# Swapping residues in a minibinder against a DUF3010 protein

The target is a DUF3010 domain-containing protein from Pseudomonadota.

Target sequence: MKVLGIEFSGNSLHYVLVEEGGEDFQVLQSNRLVLAETRSRDALIAFQNAMQTLYNATAPDRVAIKEKPESGRMKAGAAALKMEGITLANAPCPVEFISGARINQCTASRGVLPKYFEPALRAAVVALG

Starting binder: QSRNAGAEELEARIEASVDEPLQEILERAVEKLGLSREERRRYQVASLEFERDPEDPTRQTVYITYRRRQ

Co-folded model of the target and the binder:
């Protein structure tokens, strides 16, 4: 089973693709997509095309997204919400939102991954079960 | 290279930082393959594989396979 873990930060989508195996899970790849501008048709289309490419190339069985608030002081910004909408609309498989609390309780080691991939990794690992 | 135009499958190997966005890696791949804007529309990415540099965890190699659209 492959899970694509996703976290939105600023104008970036960070993802980590994990698979069952190895020492409970194996990181297959990680990278990021960028939404260049929040009010540009071309930027939104470019992001969507990259998202479709990622989905087609990775063929995940599940998508796990770190949940962000849509209201309140710590709400997601415009770029994050627009990227989330495109990510959901194009998903080829079920999508699960993973609360920040579940991510914080996760003990999965990021190993050599840069720290900014940790939330996406943990989302994916939580979804593996 | 123009020699690759019309092929059923194309492959590109891109050396990248782990921080480089996927869109930039994909752009470098089509440039390396020498595809015109029109030719780019005739191909779709069929696979992506990432290989972390075992000696430098900030570096990776991205292998991209393209397949011609029907």
């Amino acid at each position: 089973m492959k899970v694509l873990g996703i976290e939105f930060s600023g104008n970036s989508l960070h993802y980590v693709l994990v698979e069952e195996g190895g020492e409970d899970f194996q990181v297959l790849q990680s990278n990021r997509l960028v939404l260049a501008e929040t009010r540009s048709r071309d930027a939104l289309i470019a992001f969507q095309n990259a998202m479709q490419t990622l989905y087609n190339a990775t063929a995940p069985d599940r998508v796990a997204i770190k949940e962000k608030p849509e209201s309140g002081r710590m709400k997601a910004g415009a770029a994050a919400l627009k990227m989330e909408g495109i990510t959901l609309a194009n998903a080829p498989c079920p999508v699960e939102f993973i609360s920040g609390a579940r991510i914080n309780q996760c003990t999965a080691s990021r190993g050599v991954l840069p720290k900014y991939f940790e939330p996406a990794l943990r989302a994916a690992v939580v979804a593996l079960g | 290279q123009s020699r690759n135009a019309g092929a059923e499958e194309l492959e590109a190997r891109i050396e990248a930082s782990v921080d480089e966005p996927l869109q930039e890696i994909l752009e470098r791949a089509v440039e390396k393959l020498g595809l015109s804007r029109e030719e780019r529309r005739r191909y779709q990415v069929a696979s992506l594989e990432f290989e972390r540099d075992p000696e430098d965890p900030t570096r990776q190699t991205v292998y991209i396979t393209y397949r011609r659209r029907q």

Every structure and outcome here is a computed prediction, with no experimental measurement behind it.

## Round 1: aspartate 19 to glutamate, serine 47 to isoleucine, arginine 52 to phenylalanine

In this model, these swaps appear to leave binding far worse, so the starting design remains the template. Binder Asp19 hydrogen-bonds to target Tyr116 and, through its backbone, to target Arg32, while binder Ser47 and Arg52 only graze the surface. The variant cannot be placed reliably. A longer glutamate might disturb those bonds, but no swap can be singled out.

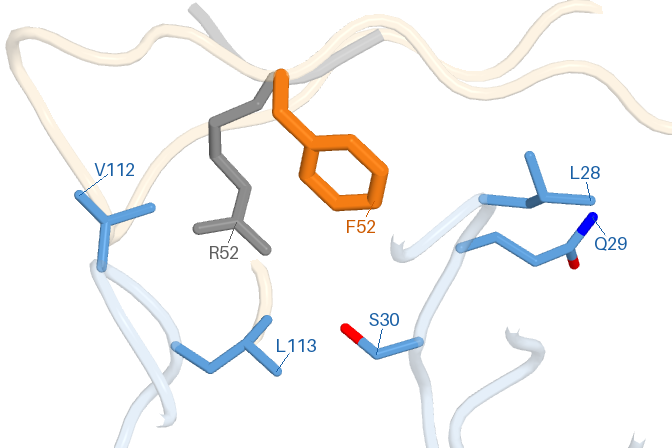
Arginine 52 to phenylalanine is overlaid on the template pose near target Val112 and Leu113, with the old side chain gray, the new orange and target residues blue. The close-ups each come from a single predicted structure, whose polar contacts are dashed; the discussion ignores those that don't recur across predictions.

## Round 2: proline 21 to isoleucine, serine 47 to arginine, glutamine 60 to arginine

The predicted call on this trio: better binding, and a new template. Binder Ile21 rests against target Arg32 and Val34 just as proline does, and binder Arg47 finds no lasting partner. The clearest change is in the binder's third strand, where Arg60 turns glutamine's faint contacts into hydrogen bonds with target Asn31 and the Ser30 backbone. Arginine's reach and hydrogen-bond donors plausibly contribute, though that swap is not tested alone.

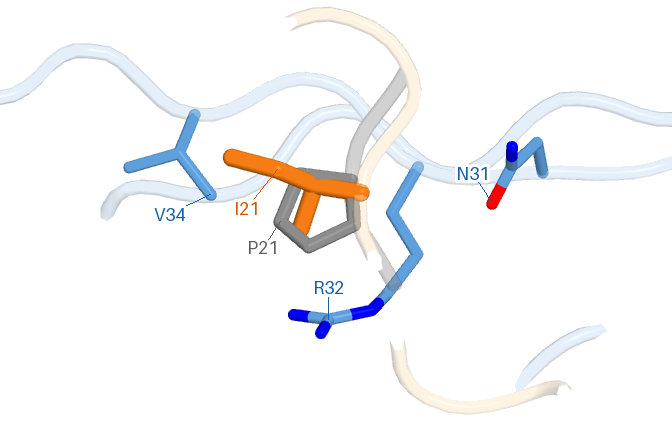
Proline 21 to isoleucine is shown beside target Asn31, Arg32 and Val34.

## Round 3: glutamate 20 to valine, serine 36 to threonine

Assessed for binding to the target, this variant is predicted to hold on more strongly than the template, and both loop swaps carry forward. Binder position 20 brushes target Asn31 before and after, and position 36 has no persistent contact either way. The contacts do not explain the gain.

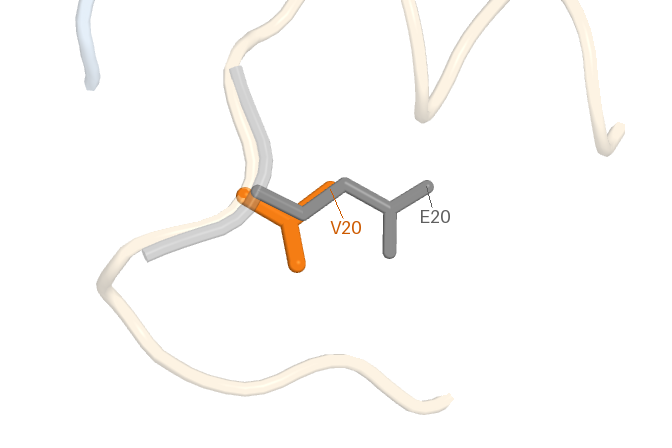
Glutamate 20 to valine is shown with no target residue near enough to draw.

## Round 4: isoleucine 25 to leucine, valine 45 to glutamate, alanine 46 to valine

What these swaps do, basically, is cut predicted binding sharply. Val45, in the binder's second strand, sits against target Thr53 and makes a backbone hydrogen bond to target Asn56; binder Ile25 and Ala46 make only glancing contacts. The variant has no dependable pose. A charge at 45 or extra bulk at 46 could keep this strand from seating.

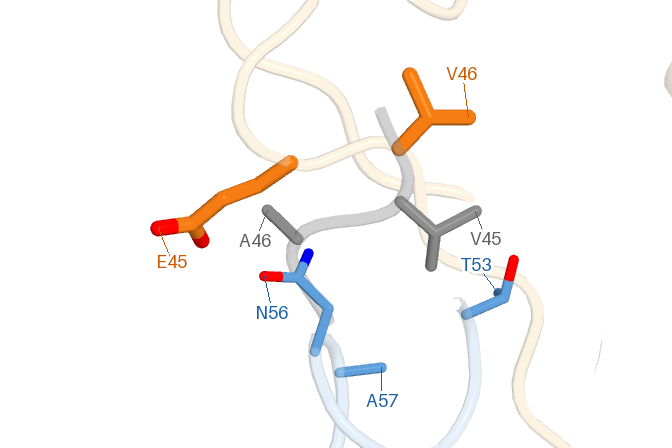
Valine 45 to glutamate and alanine 46 to valine are overlaid on the template pose by target Thr53, Asn56 and Ala57.

## Round 5: isoleucine 25 to tyrosine, leucine 26 to phenylalanine, arginine 60 to glycine

If these swaps were made, binding would be expected to suffer badly. In the template, Leu26 on the binder's helix leans on target Thr53, and binder Arg60 bonds to target Ser30 and Asn31. The variant's placement is uncertain, but glycine has no side chain to replace arginine's, and two aromatic rings may crowd the helix.

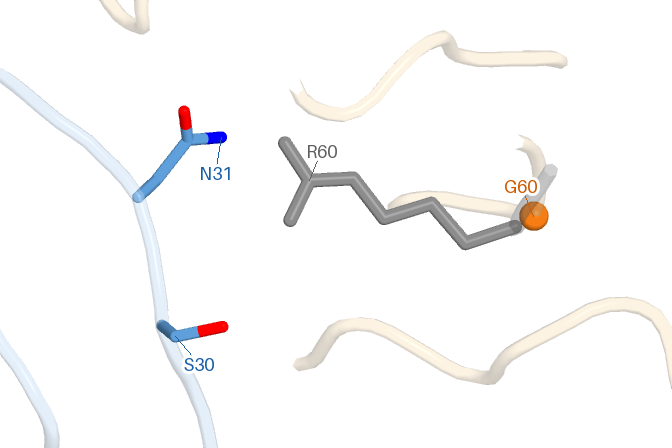
Arginine 60 to glycine is shown beside target Ser30 and Asn31.

## Round 6: valine 20 to leucine, arginine 47 to tyrosine, phenylalanine 50 to asparagine

What this set does to modelled binding is weaken it greatly, leaving no trustworthy pose. Binder Val20 and Arg47 are peripheral, whereas Phe50 in the second strand lies against target Gln29 and Asn31. Losing that broad ring is a reasonable suspect, since asparagine covers much less surface.

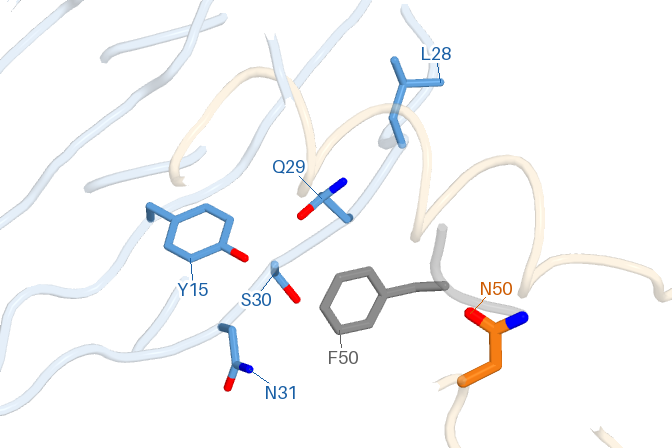
Phenylalanine 50 to asparagine is overlaid on the template pose near target Tyr15, Gln29 and Asn31.

## Round 7: valine 45 to glutamine, phenylalanine 50 to tyrosine, proline 57 to valine, arginine 60 to serine

In this model, the four swaps appear to make a far poorer binder, despite some added contacts. Binder Gln45 reaches target Ala57 as well as Thr53, binder Tyr50 keeps the ring's packing and adds a hydrogen bond to target Asn31, and binder Val57 meets target Val112. However, binder Ser60 loses arginine's bonds to target Ser30 and Asn31, which may outweigh those additions.

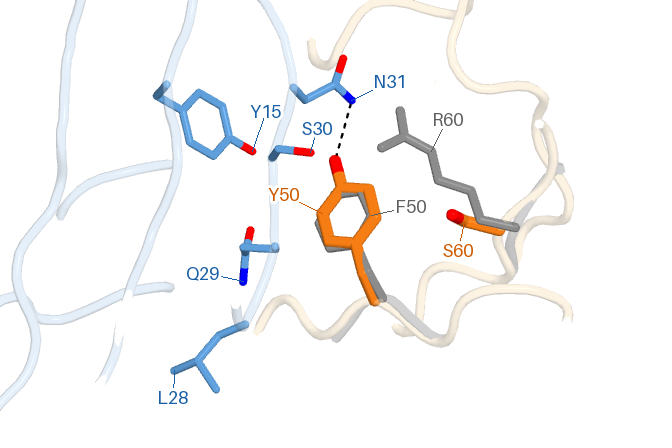
Phenylalanine 50 to tyrosine and arginine 60 to serine are shown with target Gln29, Ser30 and Asn31.

## Round 8: alanine 46 to serine, leucine 48 to methionine, phenylalanine 50 to valine, arginine 60 to glutamate

The computed call here: far worse binding. Binder position 48 trades a backbone hydrogen bond to target Gln29 for packing against target Val34. Binder Val50 meets target Asn31 and Arg32 but leaves Gln29, and binder Glu60 bonds to target Tyr116 instead of Ser30 and Asn31. Such different partners suggest that the binder settles into another, less favorable arrangement.

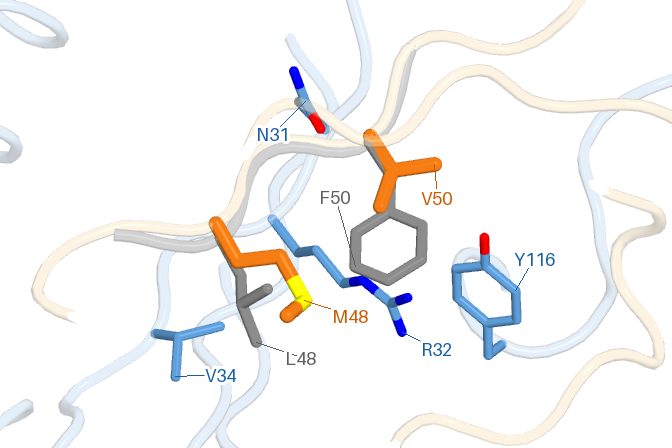
Phenylalanine 50 to valine and leucine 48 to methionine appear near target Asn31, Arg32 and Val34, with the template overlaid on the new pose.

## Round 9: alanine 46 to threonine, arginine 47 to glutamate, phenylalanine 50 to leucine, arginine 60 to lysine

Judged on target binding, this variant is predicted to be much weaker than the template, and its pose shifts. Binder positions 46 and 47 lose their light contacts, binder Leu50 merely skims target Tyr15, and binder Lys60 only brushes target Asn31. Keeping hydrophobicity at 50 and positive charge at 60 seems insufficient here to preserve the ring's packing and arginine's bonds.

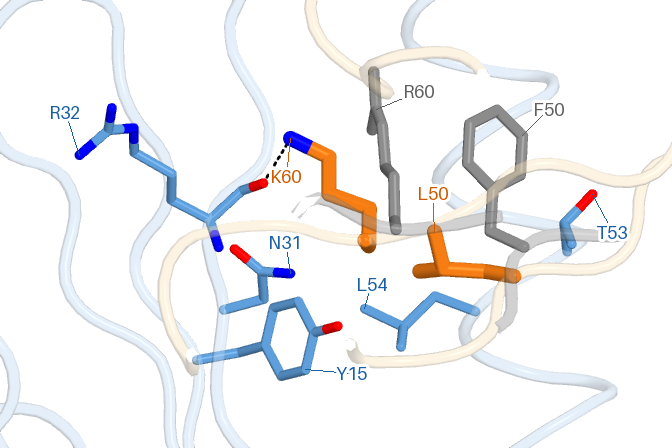
Phenylalanine 50 to leucine and arginine 60 to lysine appear near target Tyr15 and Asn31, with the template overlaid on the new pose.

## Round 10: glutamine 23 to tyrosine, valine 45 to leucine, alanine 46 to lysine, leucine 48 to tyrosine

With these swaps made, binding would probably be severely compromised, according to the model. Gln23 on the binder's helix nestles against target Leu33 and Ala50 and hydrogen-bonds to the Val34 backbone, while binder Val45 and Leu48 make backbone bonds to target Asn56 and Gln29. Every replacement is larger, so crowding is plausible, though there is no reliable pose to confirm it.

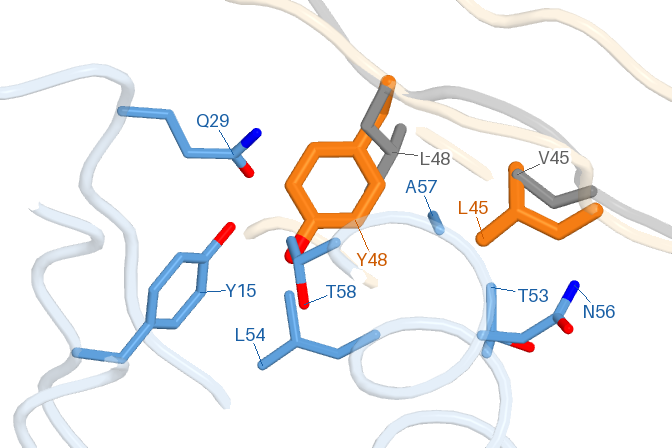
Leucine 48 to tyrosine and valine 45 to leucine are overlaid on the template pose near target Gln29, Thr53 and Ala57.

## Round 11: isoleucine 21 to methionine, leucine 26 to serine, alanine 46 to valine, arginine 47 to aspartate

What this combination does to predicted binding is weaken it drastically. The template's Ile21 covers target Arg32 and Val34, and its Leu26 covers target Thr53; the variant finds no convincing position. Small, polar serine may forfeit leucine's packing, and valine at binder position 46 is again a suspect.

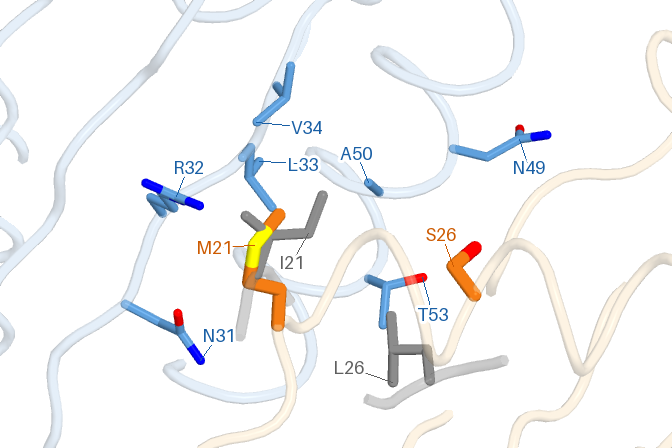
Isoleucine 21 to methionine and leucine 26 to serine are shown with target Arg32, Val34 and Thr53.

## Round 12: leucine 48 to asparagine, arginine 52 to aspartate

In this model, the pair appears to leave the binder worse at binding. Binder Asn48 retains the backbone bond to target Gln29, adds another hydrogen bond to it and lies against target Ala57. Binder Asp52, however, loses arginine's packing with target Val112. A short, charged side chain probably suits that nonpolar spot poorly, although losing leucine could also cost something.

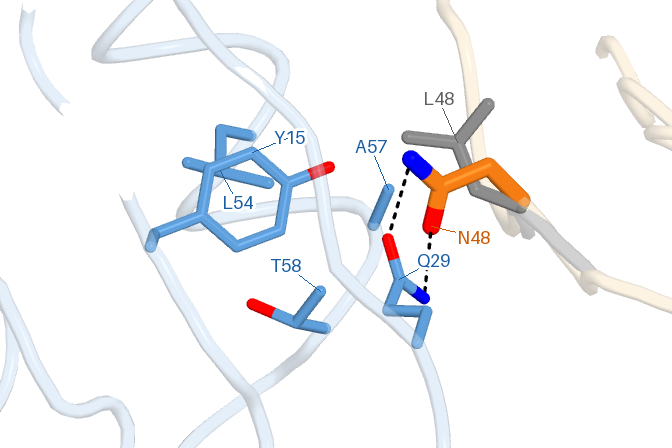
Leucine 48 to asparagine is shown among target Tyr15, Gln29, Leu54 and Ala57.

## Round 13: aspartate 19 to asparagine, alanine 46 to phenylalanine, arginine 60 to glutamate

The predicted call: far weaker binding, without a credible pose. Asparagine could in principle keep binder Asp19's backbone bond to target Arg32. The other swaps look more disruptive: phenylalanine adds bulk near target Asn56 and Ala57, and a charged glutamate side chain cannot donate hydrogen bonds as arginine does.

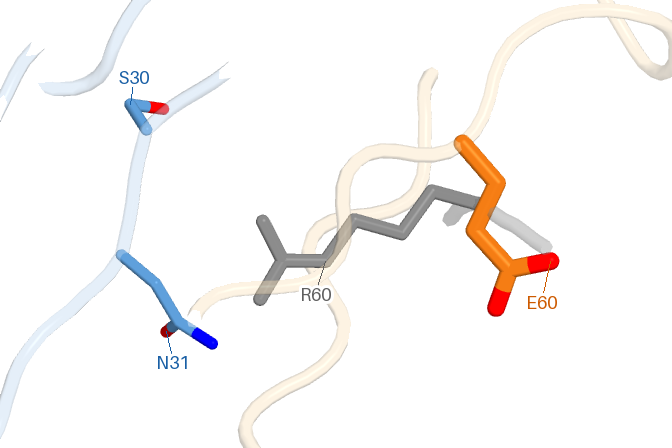
Arginine 60 to glutamate is overlaid on the template pose beside target Ser30 and Asn31.

## Round 14: valine 20 to glutamine, alanine 46 to isoleucine

Assessed against the target, this variant is expected to bind far less strongly than the template. Binder Val20 just grazes target Asn31, and binder Ala46 does the same at target Asn56 and Ala57, yet the variant cannot be positioned with confidence. Those light contacts explain little, but another loss involving a larger residue at 46 suggests limited room there.

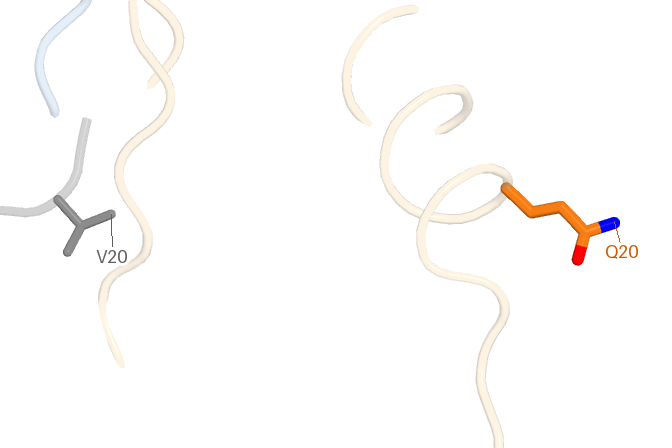
Valine 20 to glutamine is overlaid on the template pose, with no target residue within drawing range.

## Round 15: glutamine 23 to leucine, leucine 26 to valine, leucine 48 to asparagine

Basically, these swaps reduce computed binding steeply and leave the pose unresolved. Leucine's side chain cannot reproduce binder Gln23's hydrogen bond to the target Val34 backbone, and the shorter binder Val26 may miss target Thr53. Binder Asn48 still allows a pose in round 12, which points tentatively to the helix swaps.

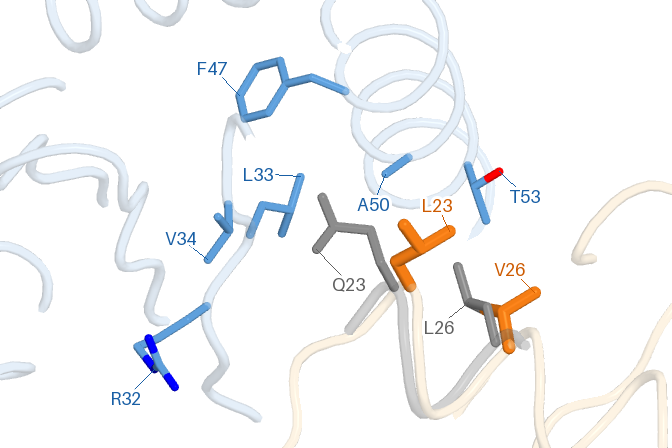
Glutamine 23 to leucine and leucine 26 to valine are overlaid on the template pose near target Leu33, Val34, Ala50 and Thr53.

## Round 16: glutamine 44 to tyrosine, alanine 46 to glycine, arginine 52 to methionine, threonine 58 to serine

If these swaps were made to the template, still the round 3 design, binding would be expected to improve, so all four are kept. Binder Tyr44 and Gly46 retain faint contacts around target Asn56, binder Met52 takes over the packing with target Val112, and binder Ser58 stays disengaged. The contacts alone do not explain the gain. Methionine may suit the nonpolar valine better, or glycine may ease a tight fit.

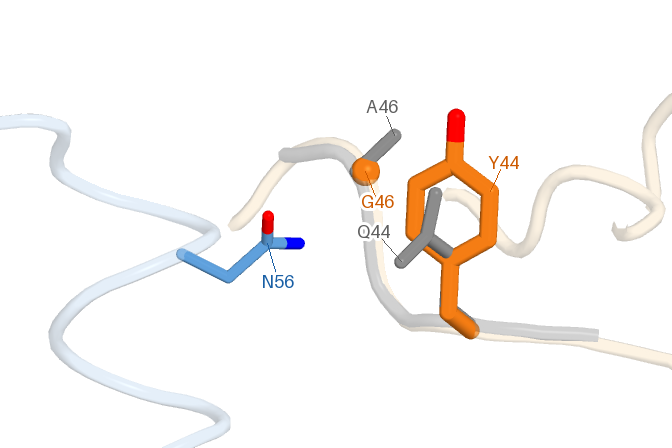
Alanine 46 to glycine and glutamine 44 to tyrosine are shown beside target Asn56.

## The resulting design and what this target wants

The best design combines rounds 2, 3 and 16 and is predicted to bind far better than the start, with a confidently modelled interface.

Final binder: QSRNAGAEELEARIEASVDVILQEILERAVEKLGLTREERRRYYVGRLEFEMDPEDPSRRTVYITYRRRQ

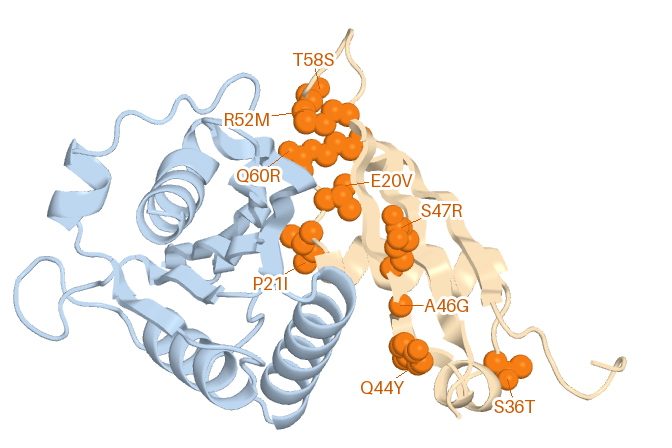
The final complex has the target in pale blue and the binder in pale orange, with side chains that differ from the start as orange spheres.

The predictions favor a binder that pairs hydrogen bonds with snug packing along the target strand from Gln29 to Val34. Binder Asp19 and Leu22 hold target Arg32 through their backbones, and Leu22, which is never varied, also packs against target Leu33 and Leu54. The preferred binder side chains along this strand are nonpolar Ile21, hydrogen-bonding Gln23, aromatic Phe50 and long Arg60, which reaches the target Ser30 backbone.

Against the target helix carrying Thr53 and Ala57, the predictions favor aliphatic binder residues Leu26, Val45 and Leu48, with something tiny at 46. Nonpolar Met52 and Pro57 on the binder cover target Val112.

They disfavor enlarging binder position 46, replacing Gln23, Leu26, Val45, Leu48, Phe50 or Arg60, and putting aspartate at 52. Since every round bundles several swaps, these preferences are inferred from combinations rather than established residue by residue.